Swaps in a nanobody against a Paragonimus dynein light chain

Target, dynein light chain from Paragonimus: MVTVDIRHTEMEDEMKTAAVDAATHASENFTTEKEMAAYIKSQFDKKFKPVWHCVAGRDFGSYVTHHGGHIIYFYIDDRAFLLFKTG

Starting nanobody, numbered sequentially along the chain: QVQLQESGGGLVQAGGSLRLSCAASGNIESIIAMGWYRQAPGKERELVASIFRFGSTNYADSVKGRFTISRDNAKNTVYLQMNSLKPEDTAVYYCAAPGPNIKRFNLGNPEDYAYWGQGTQVTVSS

Computed backbone of the complex, before any changes:
Amino acid sequence: MVTVDIRHTEMEDEMKTAAVDAATHASENFTTEKEMAAYIKSQFDKKFKPVWHCVAGRDFGSYVTHHGGHIIYFYIDDRAFLLFKTG
Amino acid sequence: QVQLQESGGGLVQAGGSLRLSCAASGNIESIIAMGWYRQAPGKERELVASIFRFGSTNYADSVKGRFTISRDNAKNTVYLQMNSLKPEDTAVYYCAAPGPNIKRFNLGNPEDYAYWGQGTQVTVSS
């Protein structure tokens, strides 16, 4: 069964839910992490104000500067997603 | 708080169909996924089907090909279409959702779900 694991976030519930939704959809519909990240970034730029950035992969570290309240780092099964806003 | 209300249960003959509905109300922005569990007398609750907000679905092996979960986001309602029903599908069916503050949840673990409906009885006669 699918496991969701939110490791770090500053997001409110609506935005957090949207991030997991977008990543779940991306995992089902694309085969490369680049395509998944592009989809998630695009959805967030459309639904929330730009500019968003997304990294998807299996084993990476990250440290980024972001707009306050606008970061989430989470897993869908064994794939990690980092999603954050600058600007 | 989130409230979940099931409807659509009843008595049906084997081979028949039923459609269950689960309406969600309250602070629904926190609902990342919704699912159907069932519990037969003397047995533990088991996952039947689940759906993420934008359509990823999961099914128990025992219902694959017979049951379809879907959602209407405008109505905040999840449906379970149950076809080719068998006597072993007889159970109380519960709608469930994880809570807003869960850092980790597995769709198949009922302990990871915070909100539960009161249940609707489905009885399949031979």

All structures and binding effects here are computed rather than measured, and the predictions may be mistaken.

Trial 1. Is the I32Y variant better than, worse than or tied with the reference, the best design so far and for now the starting nanobody? Prediction: tied. The swap puts an aromatic ring in place of a branched side chain in CDR1. Neither design docks convincingly, so there are no reliable contacts to compare, and I32 stays.

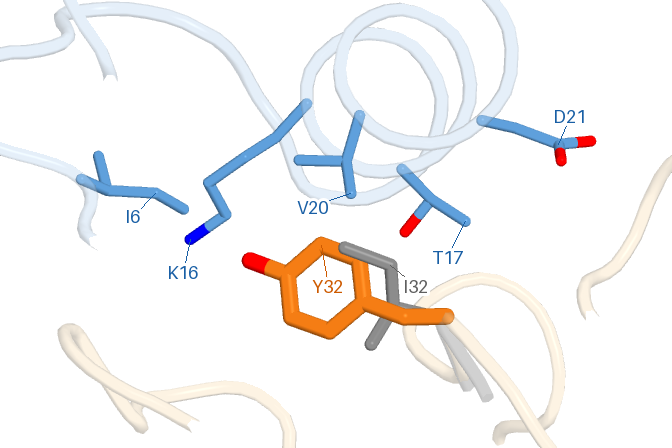
I32Y near target I6, K16, T17, V20 and D21, with the old side chain gray, the new one orange and target residues blue. Dashes in these pictures mark polar contacts in a single prediction; only those that persist from model to model count as bonds in the text.

Trial 2. Is it true that F105W would impair recognition of the target? Prediction: not true; recognition stays about steady. The larger ring in CDR3 leaves the binder's placement uncertain, and F105 is kept.

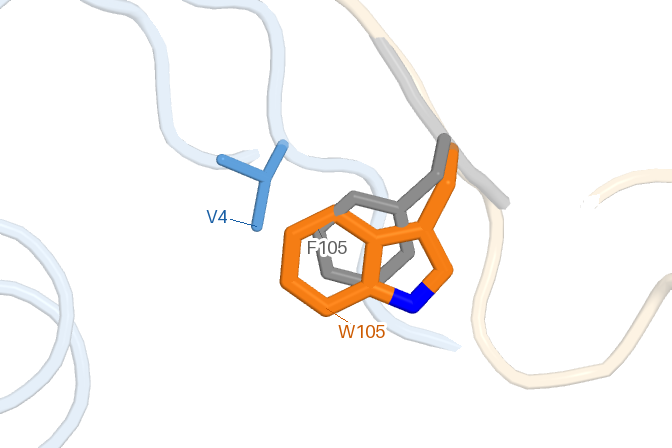
F105W near target V4.

Trial 3. Do F54V and F105Q together help or hurt? Prediction: they hurt. CDR2 and CDR3 each give up an aromatic ring. Losing hydrophobic surface may be the cost, but neither design has a dependable pose to show it. Both phenylalanines stay.

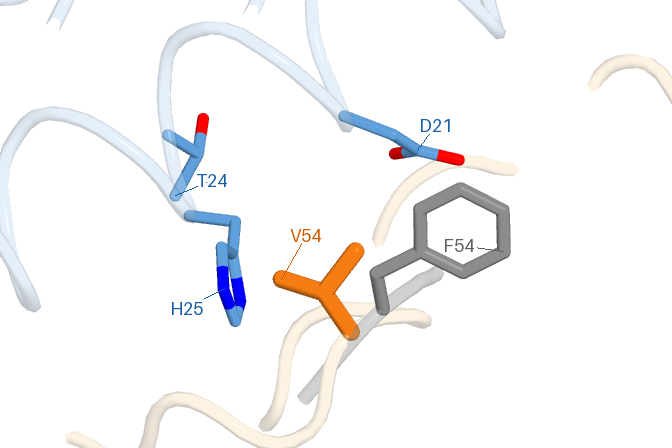
F54V near target D21, T24 and H25.

Trial 4. After S56Q, does binding go down? Prediction: no, it stays roughly level. A longer polar side chain in CDR2 does not settle the binder on the target, and the starting design remains the reference.

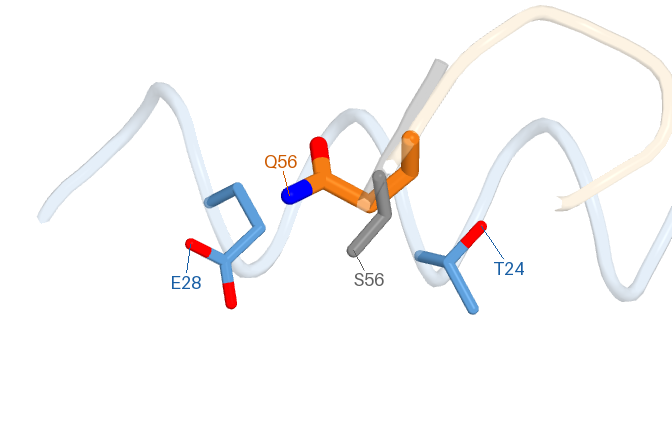
S56Q near target T24 and E28.

Trial 5. Should the variant with G55V and S56A bind worse than the reference? Prediction: no, it should bind better. A credible pose appears, with CDR2 against a target helix. The backbones of V55 and A56 hydrogen-bond to target D21. Both residues rest on target H25, and A56 also meets target T24. Compact nonpolar side chains plausibly add packing while letting the backbone approach D21, though neither swap is tested alone. Both carry forward.

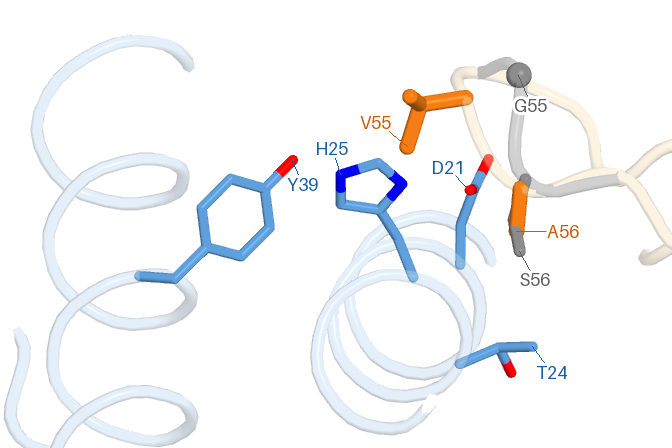
G55V and S56A with target D21, T24, H25 and Y39, the old binder laid onto the new pose.

Trial 6. What consequence do F54Y and I102S have for binding? Prediction: it becomes stronger. Like the phenylalanine before it, Y54 lies against target T17, A18, D21 and K47 and bonds to D21 through its backbone. In CDR3, I102 only grazes target I6, and S102 has no lasting contact. Binder I32 also loses touch with target T17. These contacts do not explain the gain, but both swaps enter the reference.

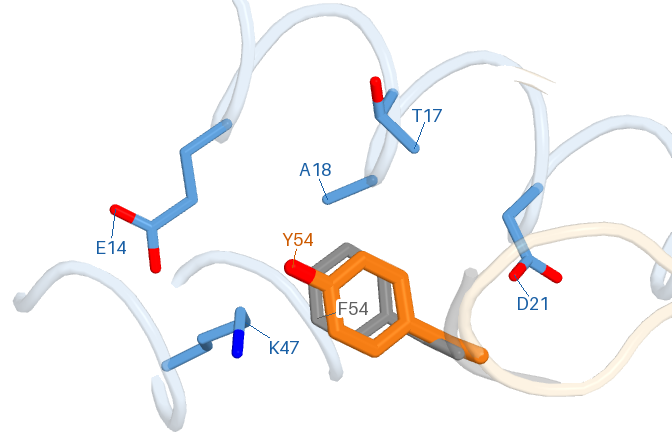
F54Y with target E14, T17, A18, D21 and K47.

Trial 7. Is the variant with Y54R and R104K better, worse or tied? Prediction: far worse. In the reference, Y54 covers the target patch around A18, while R104 in CDR3 forms a salt bridge with target D5. The variant has no reliable pose. Lysine keeps the charge at 104, whereas arginine at 54 replaces a ring with a positive charge near target K47, making that the likelier culprit. Neither swap is kept.

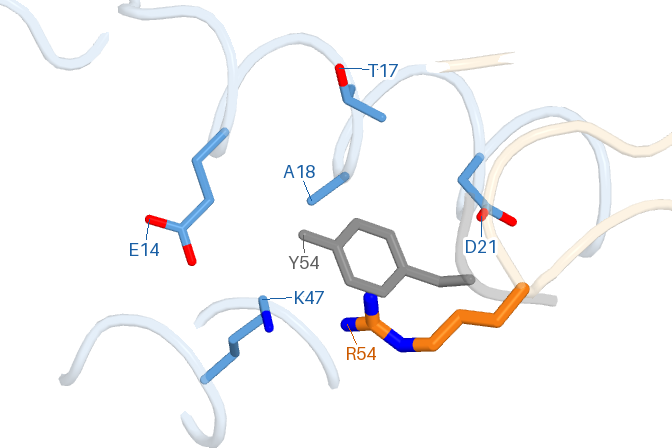
Y54R with target E14, T17, A18, D21 and K47, the variant laid onto the earlier design's pose.

Trial 8. Is it true that I32R would impair recognition? Prediction: true, and severely. Binder I32 sits against target V20, a hydrophobic pairing, and with arginine the binder no longer docks convincingly. A long, charged side chain probably cannot be accommodated against this nonpolar spot. I32 stays.

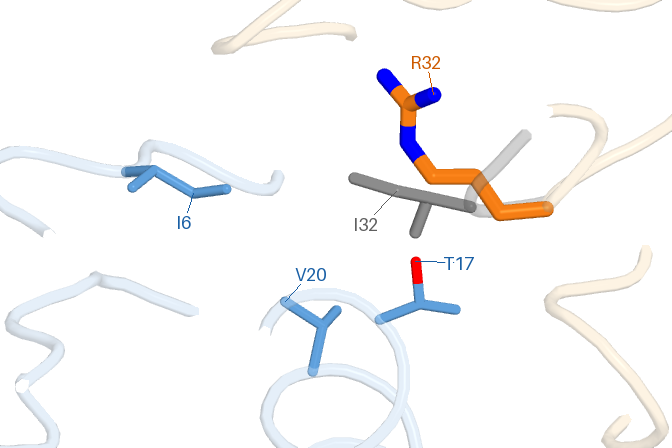
I32R with target I6, T17 and V20.

Trial 9. Do N58L, P100K and K103D help or hurt? Prediction: they help. In CDR2, N58 only brushes target V2, T24 and E28, whereas L58 packs against them. In CDR3, D103 keeps the backbone hydrogen bond to target I6, adds packing there and forms a salt bridge with target K16, which lysine might have repelled. Position 100 makes no steady contact either way. Elsewhere, binder I32 regains target T17, binder F52 leaves target V4, and binder R104 loses its salt bridge. The credit cannot be divided, and all three swaps carry forward.

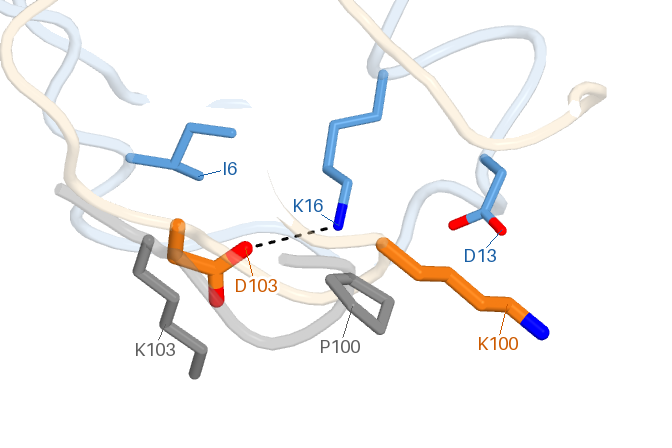
K103D and P100K with target I6, D13 and K16.

Trial 10. After Y54F, does binding drop? Prediction: no, it stays about level. Phenylalanine covers the same target residues, T17, A18, D21 and K47, and keeps the backbone bond to D21. Binder V55 adds packing on D21, and R104 recovers its salt bridge to target D5. The ring seems to matter more than its hydroxyl, which hints that I102S contributed to the gain in trial 6. Y54 stays.

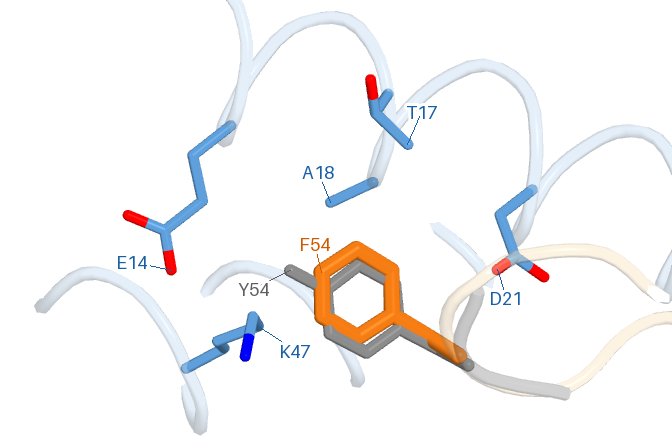
Y54F with target E14, T17, A18, D21 and K47.

Trial 11. Should the variant with I32S and R104Y bind worse than the reference? Prediction: yes, far worse. Binder I32 packs against target T17 and V20, but the small, polar serine only skims T17. Y104 still lies on target D5 and also reaches T3, yet has no positive charge to offer the aspartate. The pose shifts, and either swap could be responsible. Both are dropped.

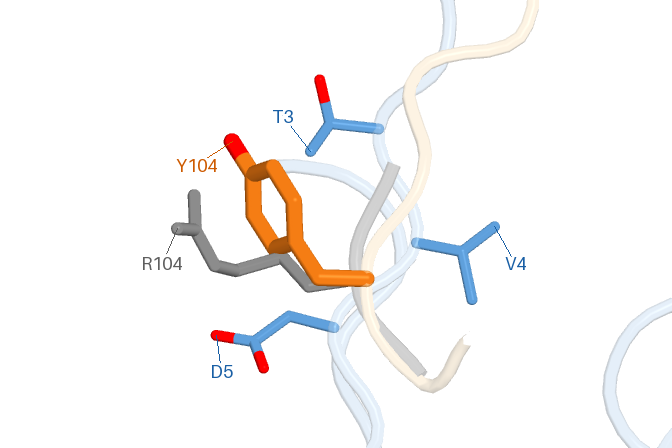
R104Y with target T3, V4 and D5.

Trial 12. What do F52D, L58T and F105I do to binding? Prediction: it becomes much weaker. In the reference, F52 in CDR2 covers target V20, D21 and T24, L58 meets target V2, T24 and E28, and F105 packs and pairs backbones with target V4. The variant has no dependable pose. All three side chains shrink, and D52 would bring a negative charge beside target D21, so several causes are plausible. The reference stands.

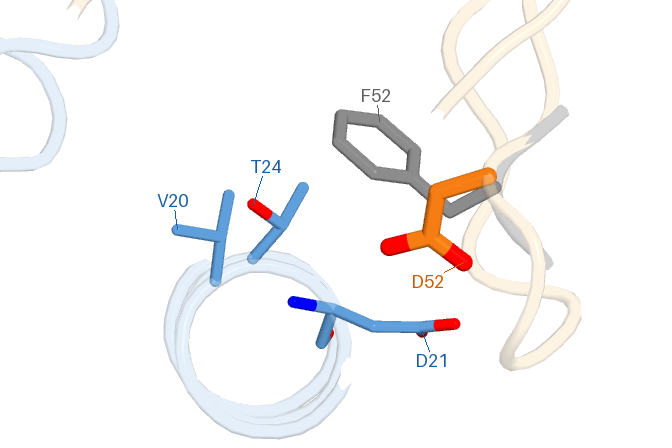
F52D with target V20, D21 and T24, the variant laid onto the earlier design's pose.

Trial 13. Is the variant with R104M and F105A better, worse or tied? Prediction: far worse. These CDR3 positions normally lie along a target strand, R104 on D5 and F105 on V4, and the variant's placement becomes uncertain. Alanine could still make backbone hydrogen bonds, so the loss suggests that the charge at 104, the ring at 105 or both help hold the loop there. Neither swap is kept.

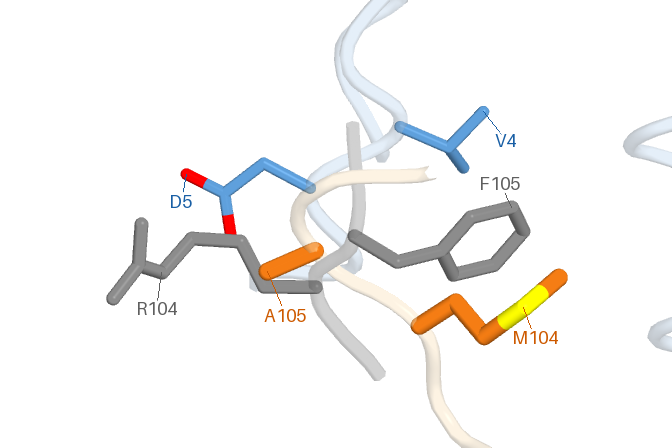
R104M and F105A with target V4 and D5.

Trial 14. Is it true that S30N and D103G would impair recognition? Prediction: not true; it holds about steady. Position 30 in CDR1 only grazes target D13 with either residue. G103 keeps the backbone bond to target I6 but gives up the packing there and the salt bridge to target K16. Binder N101 gains hydrogen bonds to target D13 and K16, and binder R104 reaches target T3, perhaps compensating. The salt bridge therefore looks replaceable. The reference is unchanged.

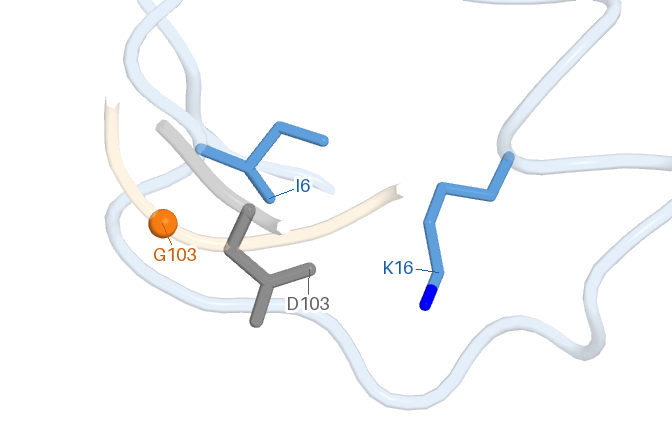
D103G with target I6 and K16.

Trial 15. Does N106S help or hurt? Prediction: it helps. In CDR3, N106 hydrogen-bonds to target T3, and S106 keeps such a bond while also packing against that threonine. The shorter polar side chain probably allows a snugger fit along the strand. As the only change, it earns the credit and joins the reference.

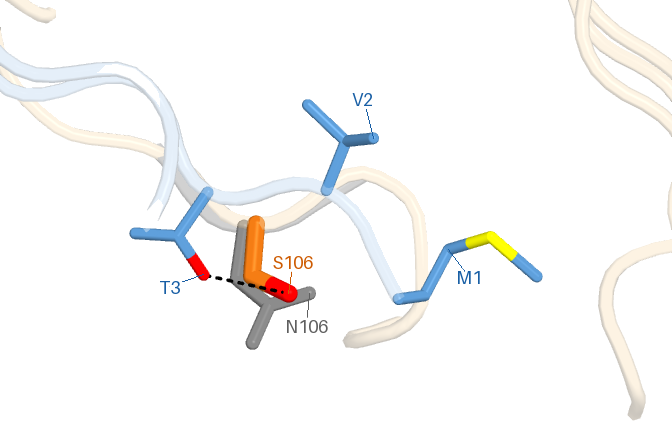
N106S with target M1, V2 and T3.

Trial 16. After Y54R and A56V, does binding go down? Prediction: yes, sharply. R54 has no lasting target contact where tyrosine covered T17, A18, D21 and K47. Position 56 leaves target D21, T24 and H25 and lands on V2, T3 and V4 in a different pose. Both backbone bonds to D21 are gone. This echoes trial 7, although valine's extra bulk may contribute. Both swaps are dropped.

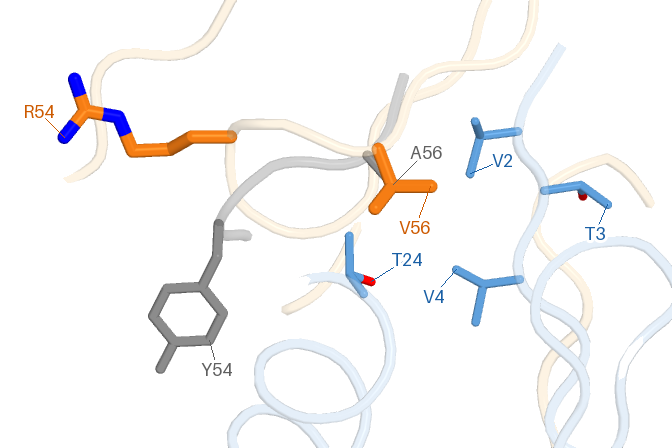
A56V and Y54R with target V2, T3, V4 and T24, the old binder laid onto the new pose.

Trial 17. Should the variant with F52D, R104Q and L107I bind worse than the reference? Prediction: yes, much worse. The reference has F52 on target D21 and T24, R104 in a salt bridge with target D5, and L107 of CDR3 packing and pairing backbones with target V2. No convincing pose survives the swaps. An acid facing D21 is again suspect, but so is the lost charge at 104. None is kept.

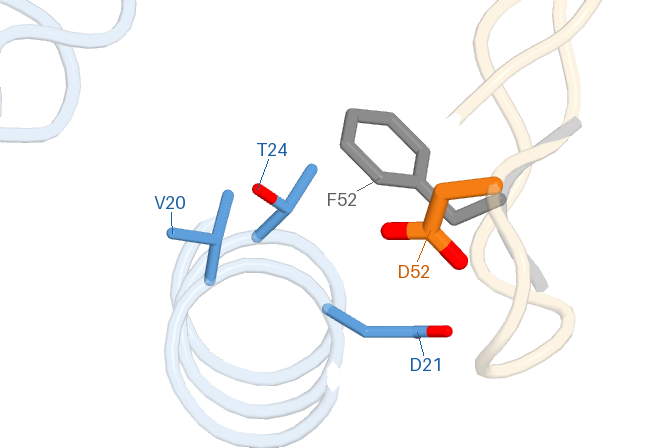
F52D with target V20, D21 and T24, the variant laid onto the earlier design's pose.

Trial 18. What consequence do R104K and L107V have for binding? Prediction: essentially none. K104 stays against target D5, though without the salt bridge. V107 keeps the packing and backbone bond at target V2 and also touches M1. Binder F52 gains target V20, while Y54 loses target T17, L58 loses target T24 and S106 loses its hydrogen bond to target T3. Tolerance of lysine here points further toward Y54R as the trouble in trial 7. The reference stands.

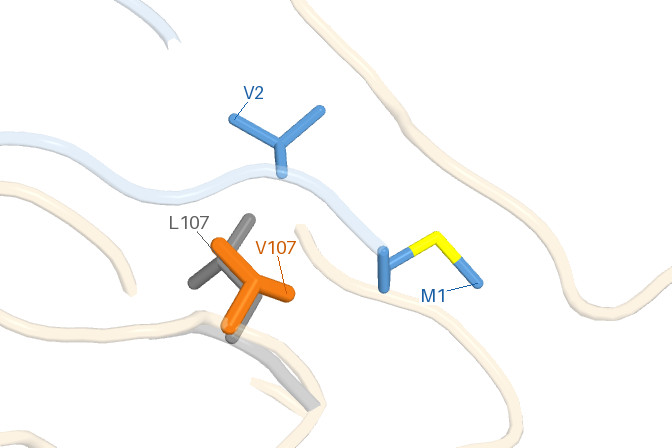
L107V with target M1 and V2.

Trial 19. Is the A56Y variant better, worse or tied? Prediction: far worse. Y56 keeps the backbone bond to target D21 and the contact with T24, but leaves H25 for V2 and E28. Binder L58 loses its packing on target V2, T24 and E28, while binder F52 gains target V20. The large ring appears to crowd leucine out of its site. A56 stays.

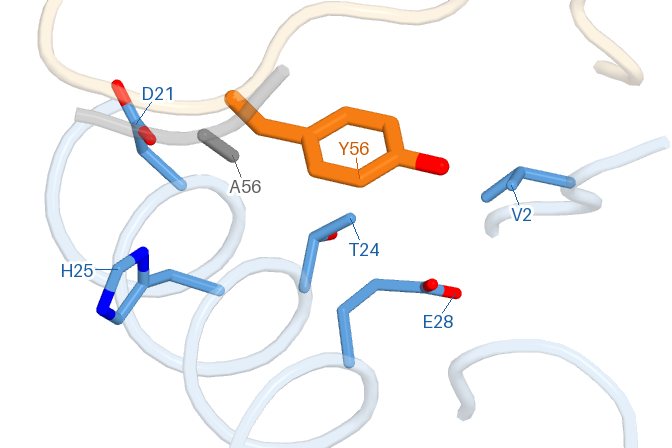
A56Y with target V2, D21, T24, H25 and E28.

The best design overall comes from trial 15 and carries F54Y, G55V, S56A, N58L, P100K, I102S, K103D and N106S. It has a confidently modelled interface and is predicted to bind far better than the start.

Final nanobody: QVQLQESGGGLVQAGGSLRLSCAASGNIESIIAMGWYRQAPGKERELVASIFRYVATLYADSVKGRFTISRDNAKNTVYLQMNSLKPEDTAVYYCAAPGKNSDRFSLGNPEDYAYWGQGTQVTVSS

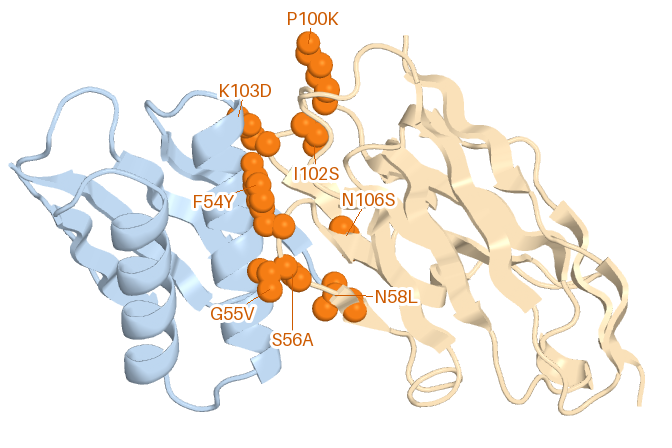
The final complex, with the target pale blue, the binder pale orange and side chains that differ from the start as orange spheres.

The predictions favor a binder that holds two parts of this target. On the helix, target D21 takes hydrogen bonds from the backbone of binder residues 53 to 56. The favored side chains around it are phenylalanine at 52, tyrosine or phenylalanine at 54, compact valine and alanine at 55 and 56, and leucine at 58, with isoleucine at 32 near target T17 and V20.

Along the target's N-terminal stretch, binder residues 103, 105 and 107 pair backbones with I6, V4 and V2. Here the predictions favor a positive side chain at 104 facing target D5, an aromatic ring at 105, serine at 106 against target T3, and leucine or valine at 107. Aspartate at 103 complements target K16 but appears optional.

The clearest things to avoid are arginine at 32 and a bulky ring at 56, each predicted to be very costly alone. Arginine at 54, aspartate at 52, uncharged residues at 104 and loss of the ring at 105 also look unfavorable, though they appear only alongside other swaps.